Editing a minibinder against an Umbelopsis translocase subunit

The target was a mitochondrial import inner membrane translocase subunit from Umbelopsis, possibly a single domain of it.

Target sequence: MSQQPQFSEQEQRELASFLEAENAKARIQQTVHTLTDTCWDKCISKVNNKLDRSEEACLSNCVERFLDTSLFIVKRLEDLRNSAV

Starting binder sequence: PPPPPLSPEELELLRLIKEAFARKMRGYSEDDVDRVLDIIFRAFGRMLSPPRARRIRRESLAAHRAPP

Modelled complex:
């Protein structure tokens, strides 16, 4: 009967998965900041606290285009889900 | 058949994007904020439609396997 606490192979895998998940979350947050800043700066030149229809259309197009090219973000999230089961 | 629902990971990404835009929109009316959040939600739905999702996934896999 073992009384020695130490990292098992399962515990080592869980730690590695946790560190990968934390790194992926940081990359996702950076991507979100990039998307938000890019689309905001492109479509909104000054903050006037009123969203007109042309600004709305610009944001819609920008977000959709950015998400189209962000396939790696979706794939990364799917990889995290498979790791965290 | 209806498209599959967003995964927990996709829902988290959607939440983060909506939160970031809401932060940019401090001082805007709630109606304006709601319109932008709806735009983001609809963009996710269009991006993840089955035919488009299959094409994007195939292109990503091909690029990942191709040597530089």
């Amino acid at each position: 009967m073992s009384q020695q606490p130490q990292f098992s192979e399962q515990e080592q895998r869980e730690l590695a998965s946790f560190l990968e998940a934390e790194n992926a979350k940081a990359r996702i947050q950076q991507t979100v900041h990039t998307l938000t800043d890019t689309c905001w700066d492109k479509c909104i030149s000054k903050v006037n606290n009123k969203l007109d229809r042309s600004e709305e259309a610009c944001l819609s197009n920008c977000v959709e285009r950015f998400l189209d090219t962000s396939l790696f973000i979706v794939k990364r999230l799917e990889d995290l889900r498979n790791s965290a089961v | 058949p209806p498209p599959p629902p967003l995964s927990p990971e996709e829902l988290e990404l959607l939440r983060l994007i909506k939160e970031a835009f809401a932060r940019k929109m401090r001082g805007y009316s709630e109606d304006d904020v709601d319109r932008v959040l709806d735009i983001i939600f609809r963009a996710f739905g269009r991006m993840l439609s089955p035919p488009r999702a299959r094409r994007i996934r195939r292109e990503s896999l091909a690029a990942h396997r191709a040597p530089p």

All structures and effects described here came from computation, and none was measured by experiment.

1. With R26H and S60F, computed binding was essentially unchanged, and the starting design remained the running best. Binder position 26, in a loop, only grazed target N49 as either arginine or histidine. Position 60, in the binder's third helix, made no lasting contact before or after, which probably explains why even a large added ring went unnoticed.

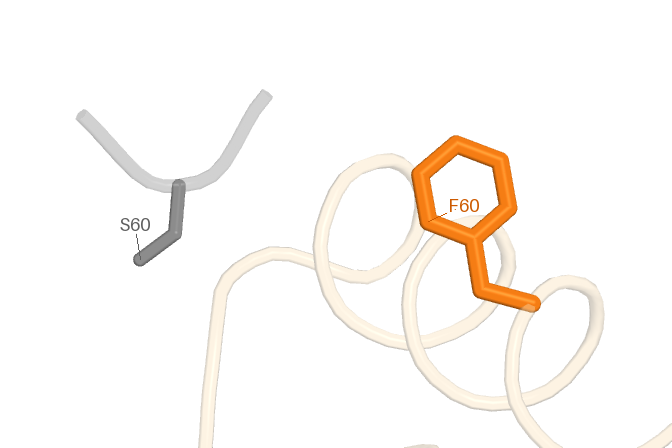
S60F with the old binder laid onto the new pose, in the close-up colours of gray for old side chains, orange for new and blue for target residues, none of which is near enough to draw here. In every panel, a dashed line is a polar contact in that particular model; the discussion ignores those that don't recur across predictions.

2. S7T and M47A were predicted to boost binding, and both were carried forward. Binder position 7 gave up a faint contact with target R81, while alanine at 47, in the second helix, still rested on target L67 as methionine had. Elsewhere, binder V36, A43 and R46 gained packing against target L51, V63 and E64, respectively, and binder E10 no longer lay near the like charge of target E78. The smaller side chain may have let the second helix settle closer, although neither edit was tested alone.

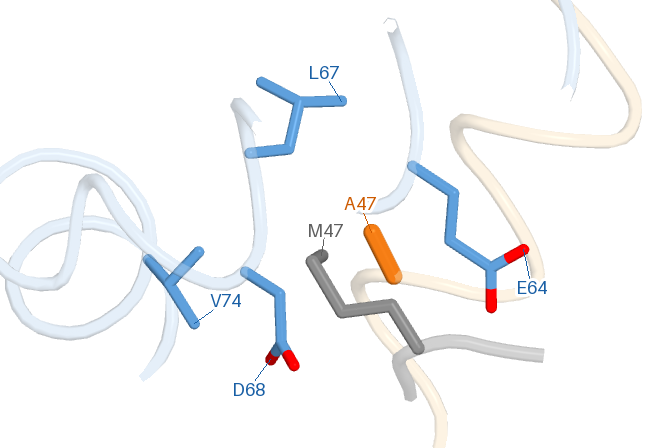
M47A with target E64, L67, D68 and V74.

3. E9R, E10Q, F44L and A47M sent computed binding sharply down, and the running best stood. No reliable binding pose emerged. Beforehand, binder E9 and E10 had lain against target L80 and L77, and binder F44 and A47 had both covered target L67. Reversing one charge, removing another and reshaping the cover over L67 could each have contributed.

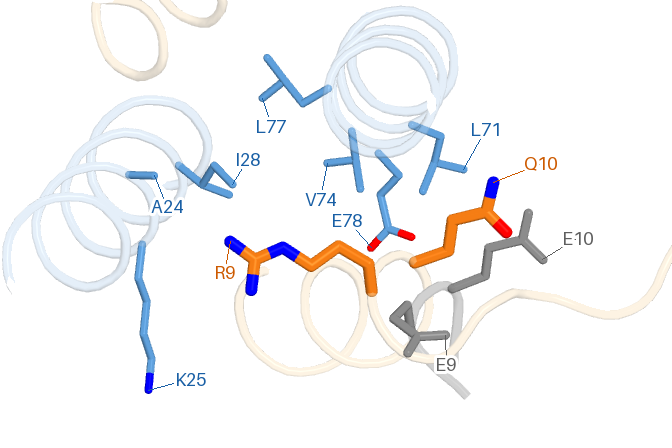
E9R and E10Q with target residues including I28, V74, L77 and E78.

4. The variant with F21Q and Y28F was predicted to bind far more weakly and was discarded, its placement on the target uncertain. Binder F21, in the first helix, had packed against target T36, W40 and V63, and binder Y28, in the following loop, against target W40, N49 and K50. Y28F removed only a hydroxyl, whereas F21Q put a polar amide into a largely nonpolar site, making it the likelier cause.

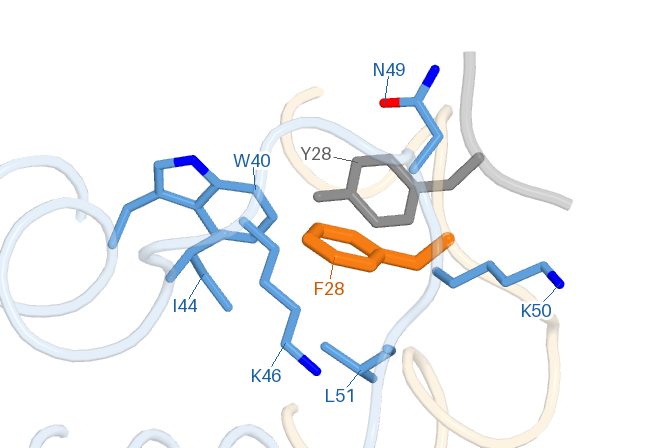
Y28F laid onto the earlier pose, with target W40, I44, K46, N49, K50 and L51.

5. F21S and A43D were computed to be strongly unfavorable and were not kept. The binder again had no dependable pose. Serine was too small to replace the ring of F21 beside target W40 and V63. Binder A43 had fitted against target V63 and E64, where an aspartate would face both a hydrophobic side chain and a like charge. Either problem might have sufficed.

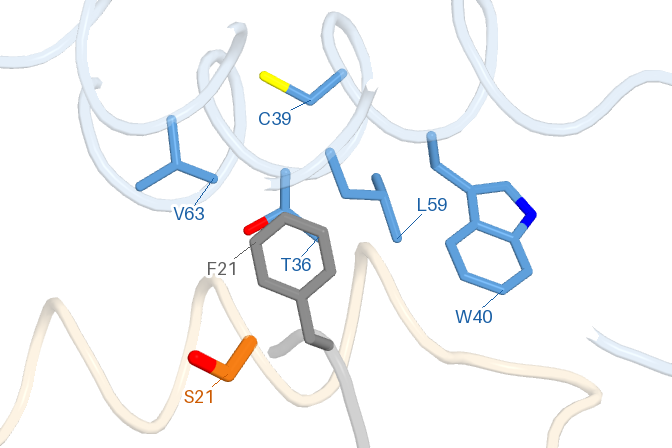
F21S laid onto the earlier pose, with target T36, C39, W40, L59 and V63.

6. With L48E and R54K, the modelled interface deteriorated greatly, so the running best was retained. Binder L48, in the second helix, had packed against target L77, and binder R54, in the third, had formed a salt bridge with target D68. Neither replacement held a contact. The pose shifted, and binder K24, V36 and R46 lost packing against target D37, L51 and E64, respectively. Glutamate was probably a poor partner for the nonpolar surface, and lysine preserved the charge of arginine without preserving its bridge.

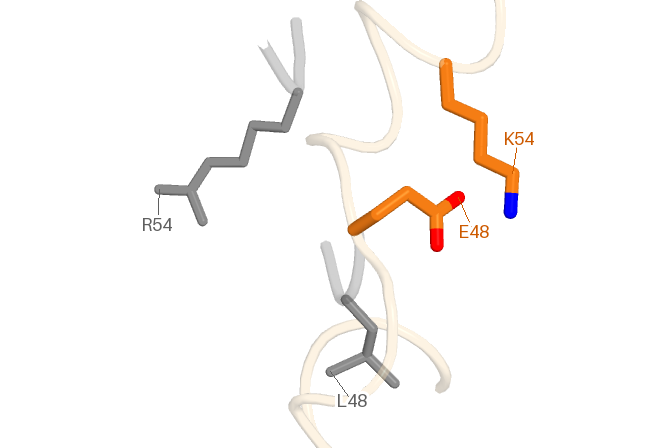
L48E and R54K with the old binder laid onto the new pose and no target residue near enough to draw.

7. G27F and D32N were predicted to diminish binding and were set aside. Binder position 27 merely brushed target N49, with or without the ring. Binder D32 had packed on target L51 and hydrogen-bonded to its backbone; asparagine kept that bond, added one to the backbone of target N49 and packed on target K50 instead. Binder Y28 also gained contacts with target N48, and binder E9 a salt bridge with target R81. These gains did not explain the decline, though replacing a flexible glycine may have strained the binder's loop.

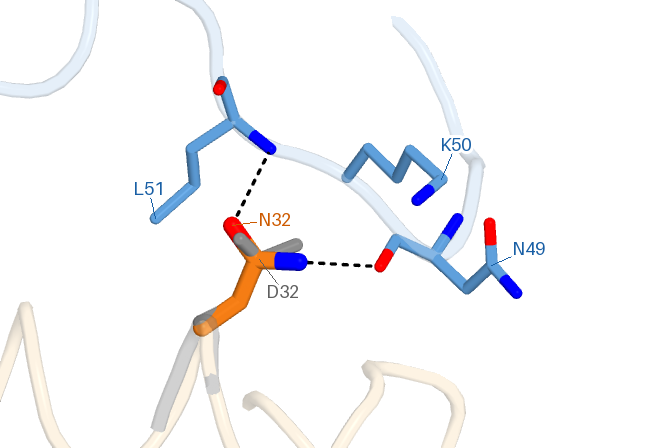
D32N with target N49, K50 and L51.

8. After I39R and F44W, computed binding fell steeply, and both edits were dropped. Binder I39 had packed against target E56 and S60; arginine still touched S60 and formed a salt bridge with E56. Tryptophan at binder position 44 kept target L67 and also reached target I73. However, the pose moved. Although binder I40 now met target V63, binder F21 lost target W40, binder V36 lost target L51 and binder A43 lost target V63. The larger side chains seem to have made their new contacts at the expense of the existing fit.

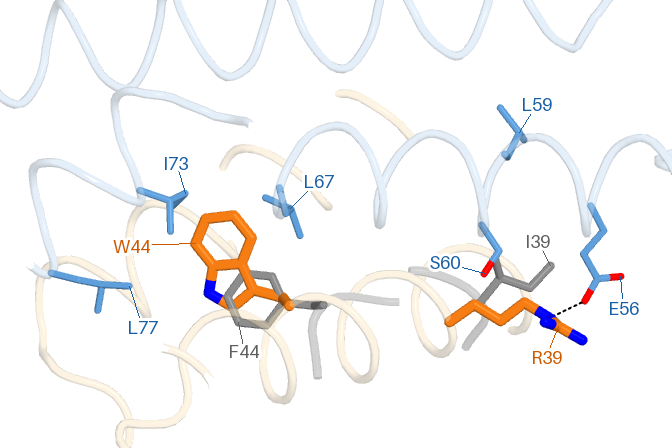
I39R and F44W with target E56, L59, S60, L67, I73 and L77.

9. V36D and R46V were predicted to weaken binding severely, leaving the running best in place. The variant could not be positioned reliably. Binder V36 had sat against target L51 and L59, a hydrophobic pair that would offer a carboxylate no compensation for shedding water. Binder R46 had packed along target E64 and paired with its charge, a role for which valine lacked both length and charge.

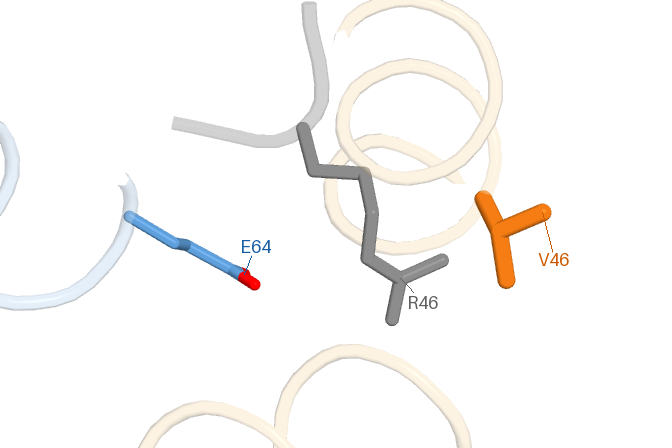
R46V laid onto the earlier pose, with target E64.

10. The combination of L16I, V36F, L48S and R54A was computed to be highly unfavorable and was rejected, with no trustworthy pose. Binder L16 had touched target V32, binder V36 target L51 and L59, and binder L48 target L77, while binder R54 had bridged to target D68. Crowding at 36, lost nonpolar surface at 48 and lost charge at 54 were all plausible costs, but they could not be separated.

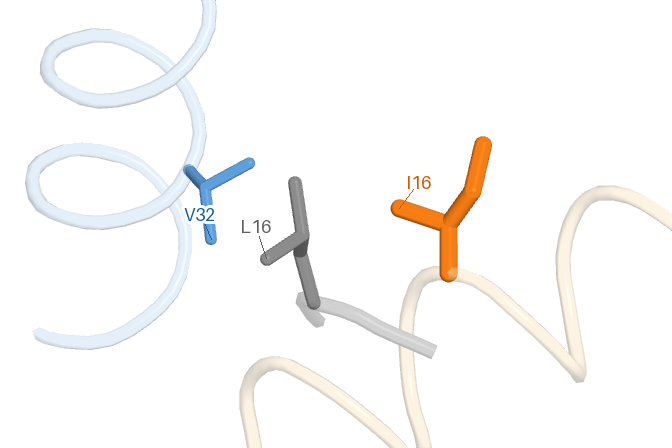
L16I laid onto the earlier pose, with target V32.

11. With A20Q and L48Y, computed binding dropped a long way, and the running best stayed. The binder's position became uncertain. Its A20 had lain against target T36, and its L48 against target L77. Both replacements were larger and more polar, so they may not have fitted where compact nonpolar groups had.

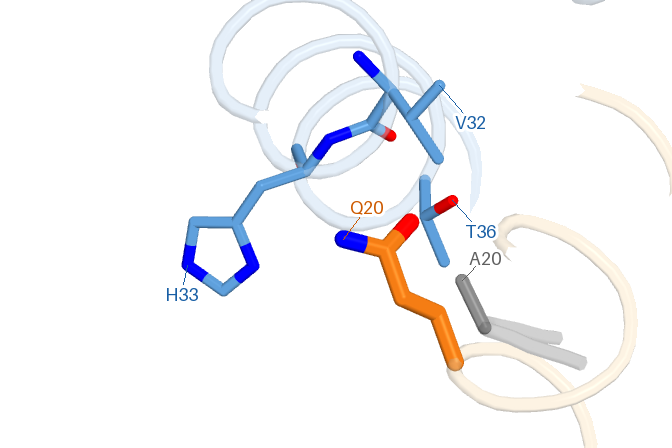
A20Q laid onto the earlier pose, with target V32, H33 and T36.

12. L16I and I17N were predicted to diminish binding greatly and were not adopted. No convincing pose remained. These neighbors in the binder's first helix had both packed against target V32, with I17 also reaching target L35. Asparagine would bring an amide onto that hydrophobic surface, which looked more disruptive than the change of branching at 16, although L16I was never tested alone.

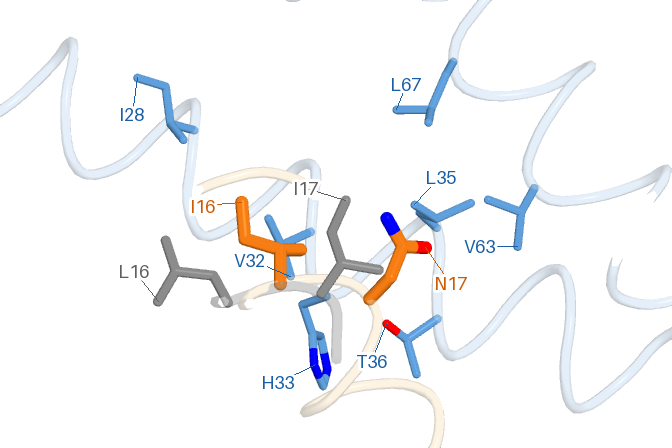
I17N and L16I laid onto the earlier pose, with target residues including I28, V32, L35 and T36.

13. The design carrying E10R and K24T was predicted to bind much more weakly and was discarded, again without a settled pose. Binder E10 had rested on target L77. Binder K24 had used its long chain to pack against target T36, D37 and W40, and its amino group to form a salt bridge with D37. Threonine could probably do neither job, though the charge reversal at 10 may also have mattered.

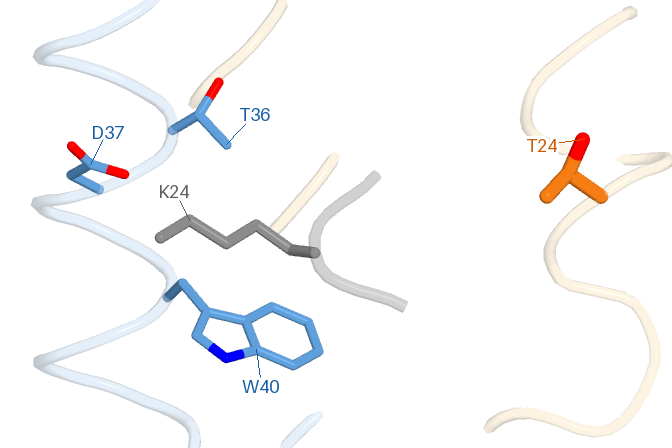
K24T laid onto the earlier pose, with target T36, D37 and W40.

14. D32N and A43M drove computed binding far down, and the running best was unchanged. The model gave no secure placement. Binder D32 had held the backbone of target L51, and binder A43 had nestled against target V63 and E64. Because D32N had been compatible with a defined pose in step 7, suspicion fell mainly on methionine. Together with A43D, this suggested little room at position 43.

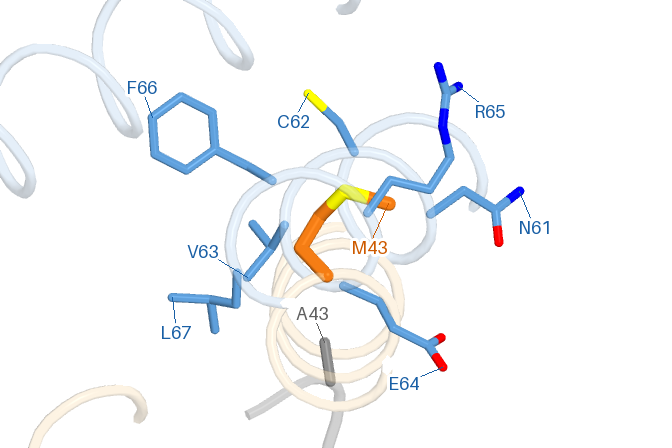
A43M laid onto the earlier pose, with target residues including V63, E64 and L67.

15. With L13F and I40V, the modelled interface improved, and the variant became the running best. Binder L13, in the first helix, had only skimmed target I28, V32, I73 and L77. Phenylalanine packed against target I28, T31, V32, L67, L71 and V74, spanning two helical stretches of the target. Binder T7 also gained packing and a hydrogen bond with target E78, and binder E9 came against target L77. Position 40 made no lasting contact in either form, so the ring filling a hydrophobic hollow was the likelier source of the gain, though it was not isolated.

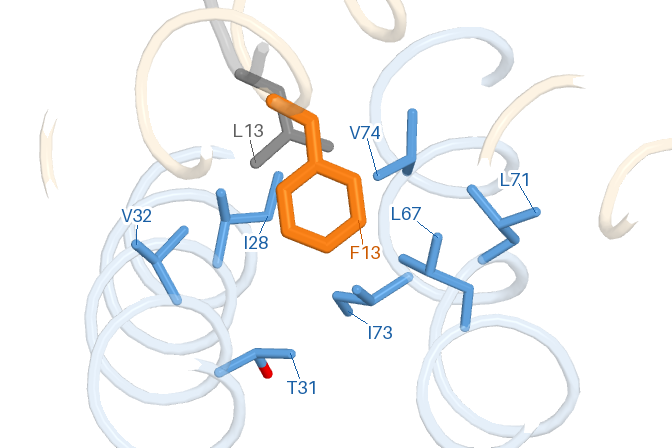
L13F with target I28, T31, V32, L67, L71, I73 and V74.

16. P1G, R35K, L48V and E59A were computed to be favorable, and all were carried forward. Binder positions 1 and 59 had no stable target contacts before or after. Binder L48 by now lay against target L71, and valine kept that contact. Lysine at binder position 35 still packed on target L51 but gave up arginine's packing and salt bridge with target E56, and binder E10 lost a salt bridge with target K75. The contacts did not account for the improvement, but those bridges were apparently dispensable.

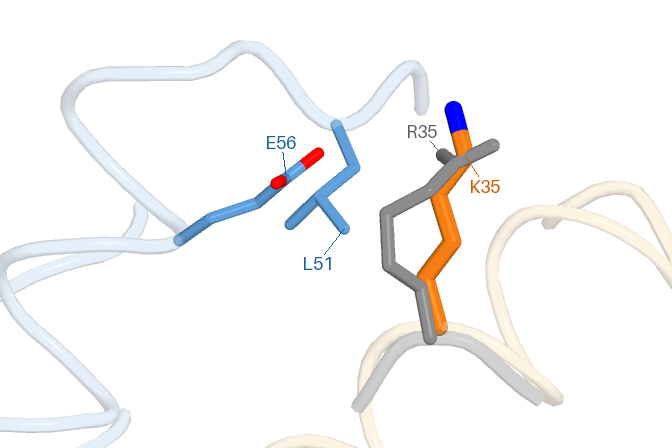
R35K with target L51 and E56.

17. T7K and F44K were predicted to cut binding sharply and were not retained. The variant had no reliable pose. Binder T7 had packed against and hydrogen-bonded to target E78, and binder F44 had covered target L67 and L71. Lysine at 7 might have paired with the glutamate, but at 44 it would have put a charge against leucines, the more probable liability.

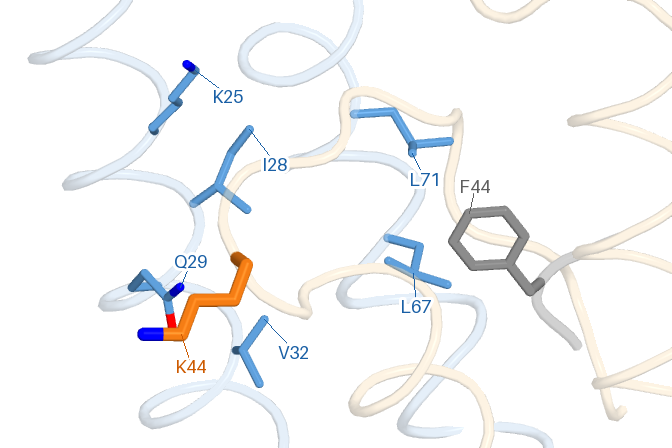
F44K laid onto the earlier pose, with target residues including I28, V32, L67 and L71.

18. With E9F and K35H, computed binding went down, and the running best held. Binder E9 had packed against target L77, E78 and R81, forming a salt bridge with R81 despite the nearby like charge of E78, and binder K35 had touched target L51. The variant adopted a different pose, with F9 against target W40, I44, V47, N48, K50 and L51, while H35 packed on target V74 and hydrogen-bonded to target E78. The two positions had roughly traded ends of the site, perhaps because the new ring favored the W40 region.

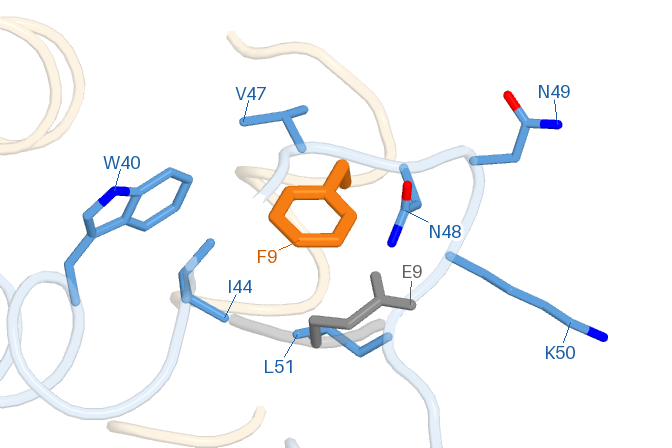
E9F with the old binder laid onto the new pose, beside target residues including W40, I44, V47 and L51.

19. E9D, L16E, F21L and R46D were computed to be very unfavorable and were rejected, with no credible pose. Aspartate shortened the reach of binder position 9 toward target R81, and glutamate at 16 placed a charge by target V32. Leucine replaced the ring of binder F21, which had packed against target L35, T36, W40 and V63. Binder R46 had hydrogen-bonded to target S60 and bridged to target E64, which aspartate would be expected to repel. No single edit could be blamed.

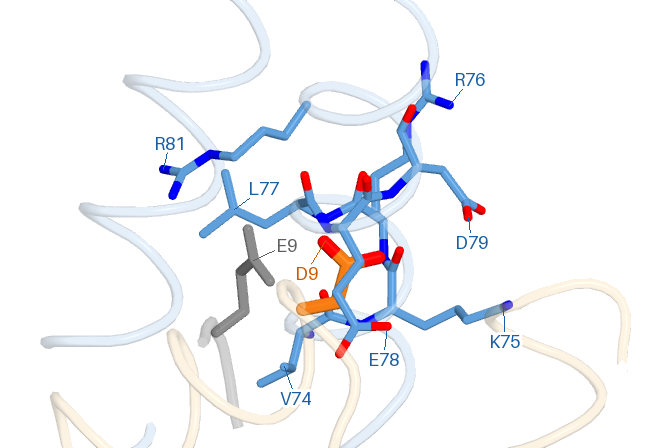
E9D laid onto the earlier pose, with target residues including K75, L77, E78 and R81.

The best design overall was the one from step 16, carrying P1G, S7T, L13F, R35K, I40V, M47A, L48V and E59A. It was predicted to bind far more tightly than the starting design, with a confidently modelled interface.

Final binder sequence: GPPPPLTPEELEFLRLIKEAFARKMRGYSEDDVDKVLDIVFRAFGRAVSPPRARRIRRASLAAHRAPP

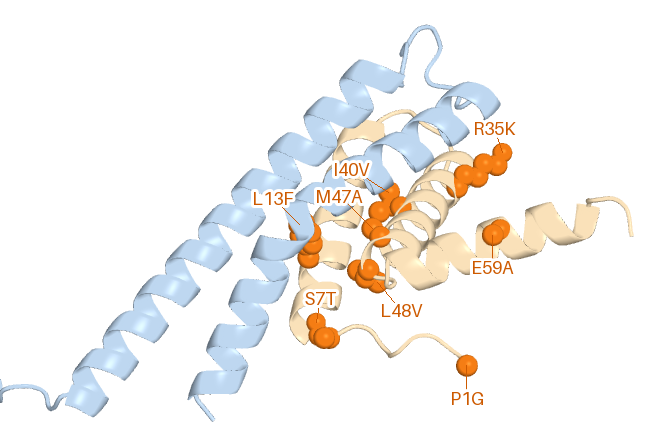
The whole final complex, with the target pale blue, the binder pale orange and the side chains that differ from the start as orange spheres.

Because edits always came in groups, the preferences at single positions remain inferences. The predictions favored a hydrophobic face built from the binder's first two helices. In the first, this meant an aromatic ring at 13 among target I28, V32, L67, L71 and V74, aliphatic side chains at 16 and 17 over target V32, and phenylalanine at 21 by target W40 and V63, with binder M25 and Y28 also covering W40. In the second, it meant modest aliphatic side chains at 36 and 39 by target L59, phenylalanine at 44 over target L67 and L71, and a compact nonpolar residue at 48. Alanine suited the close approaches at binder positions 20, 43 and 47.

Around this face, the predictions favored polar partners matched to the target: binder K24 with target D37, binder R46 with target S60 and E64, binder E9 with target R81, binder T7 with target E78, and binder D32 with the backbone of target L51. They disfavored designs that put charges or polar groups on the hydrophobic face, added bulk at 20, 36, 39 or 43, or replaced F21 or F44, and an extra salt bridge did not make up for disturbed packing.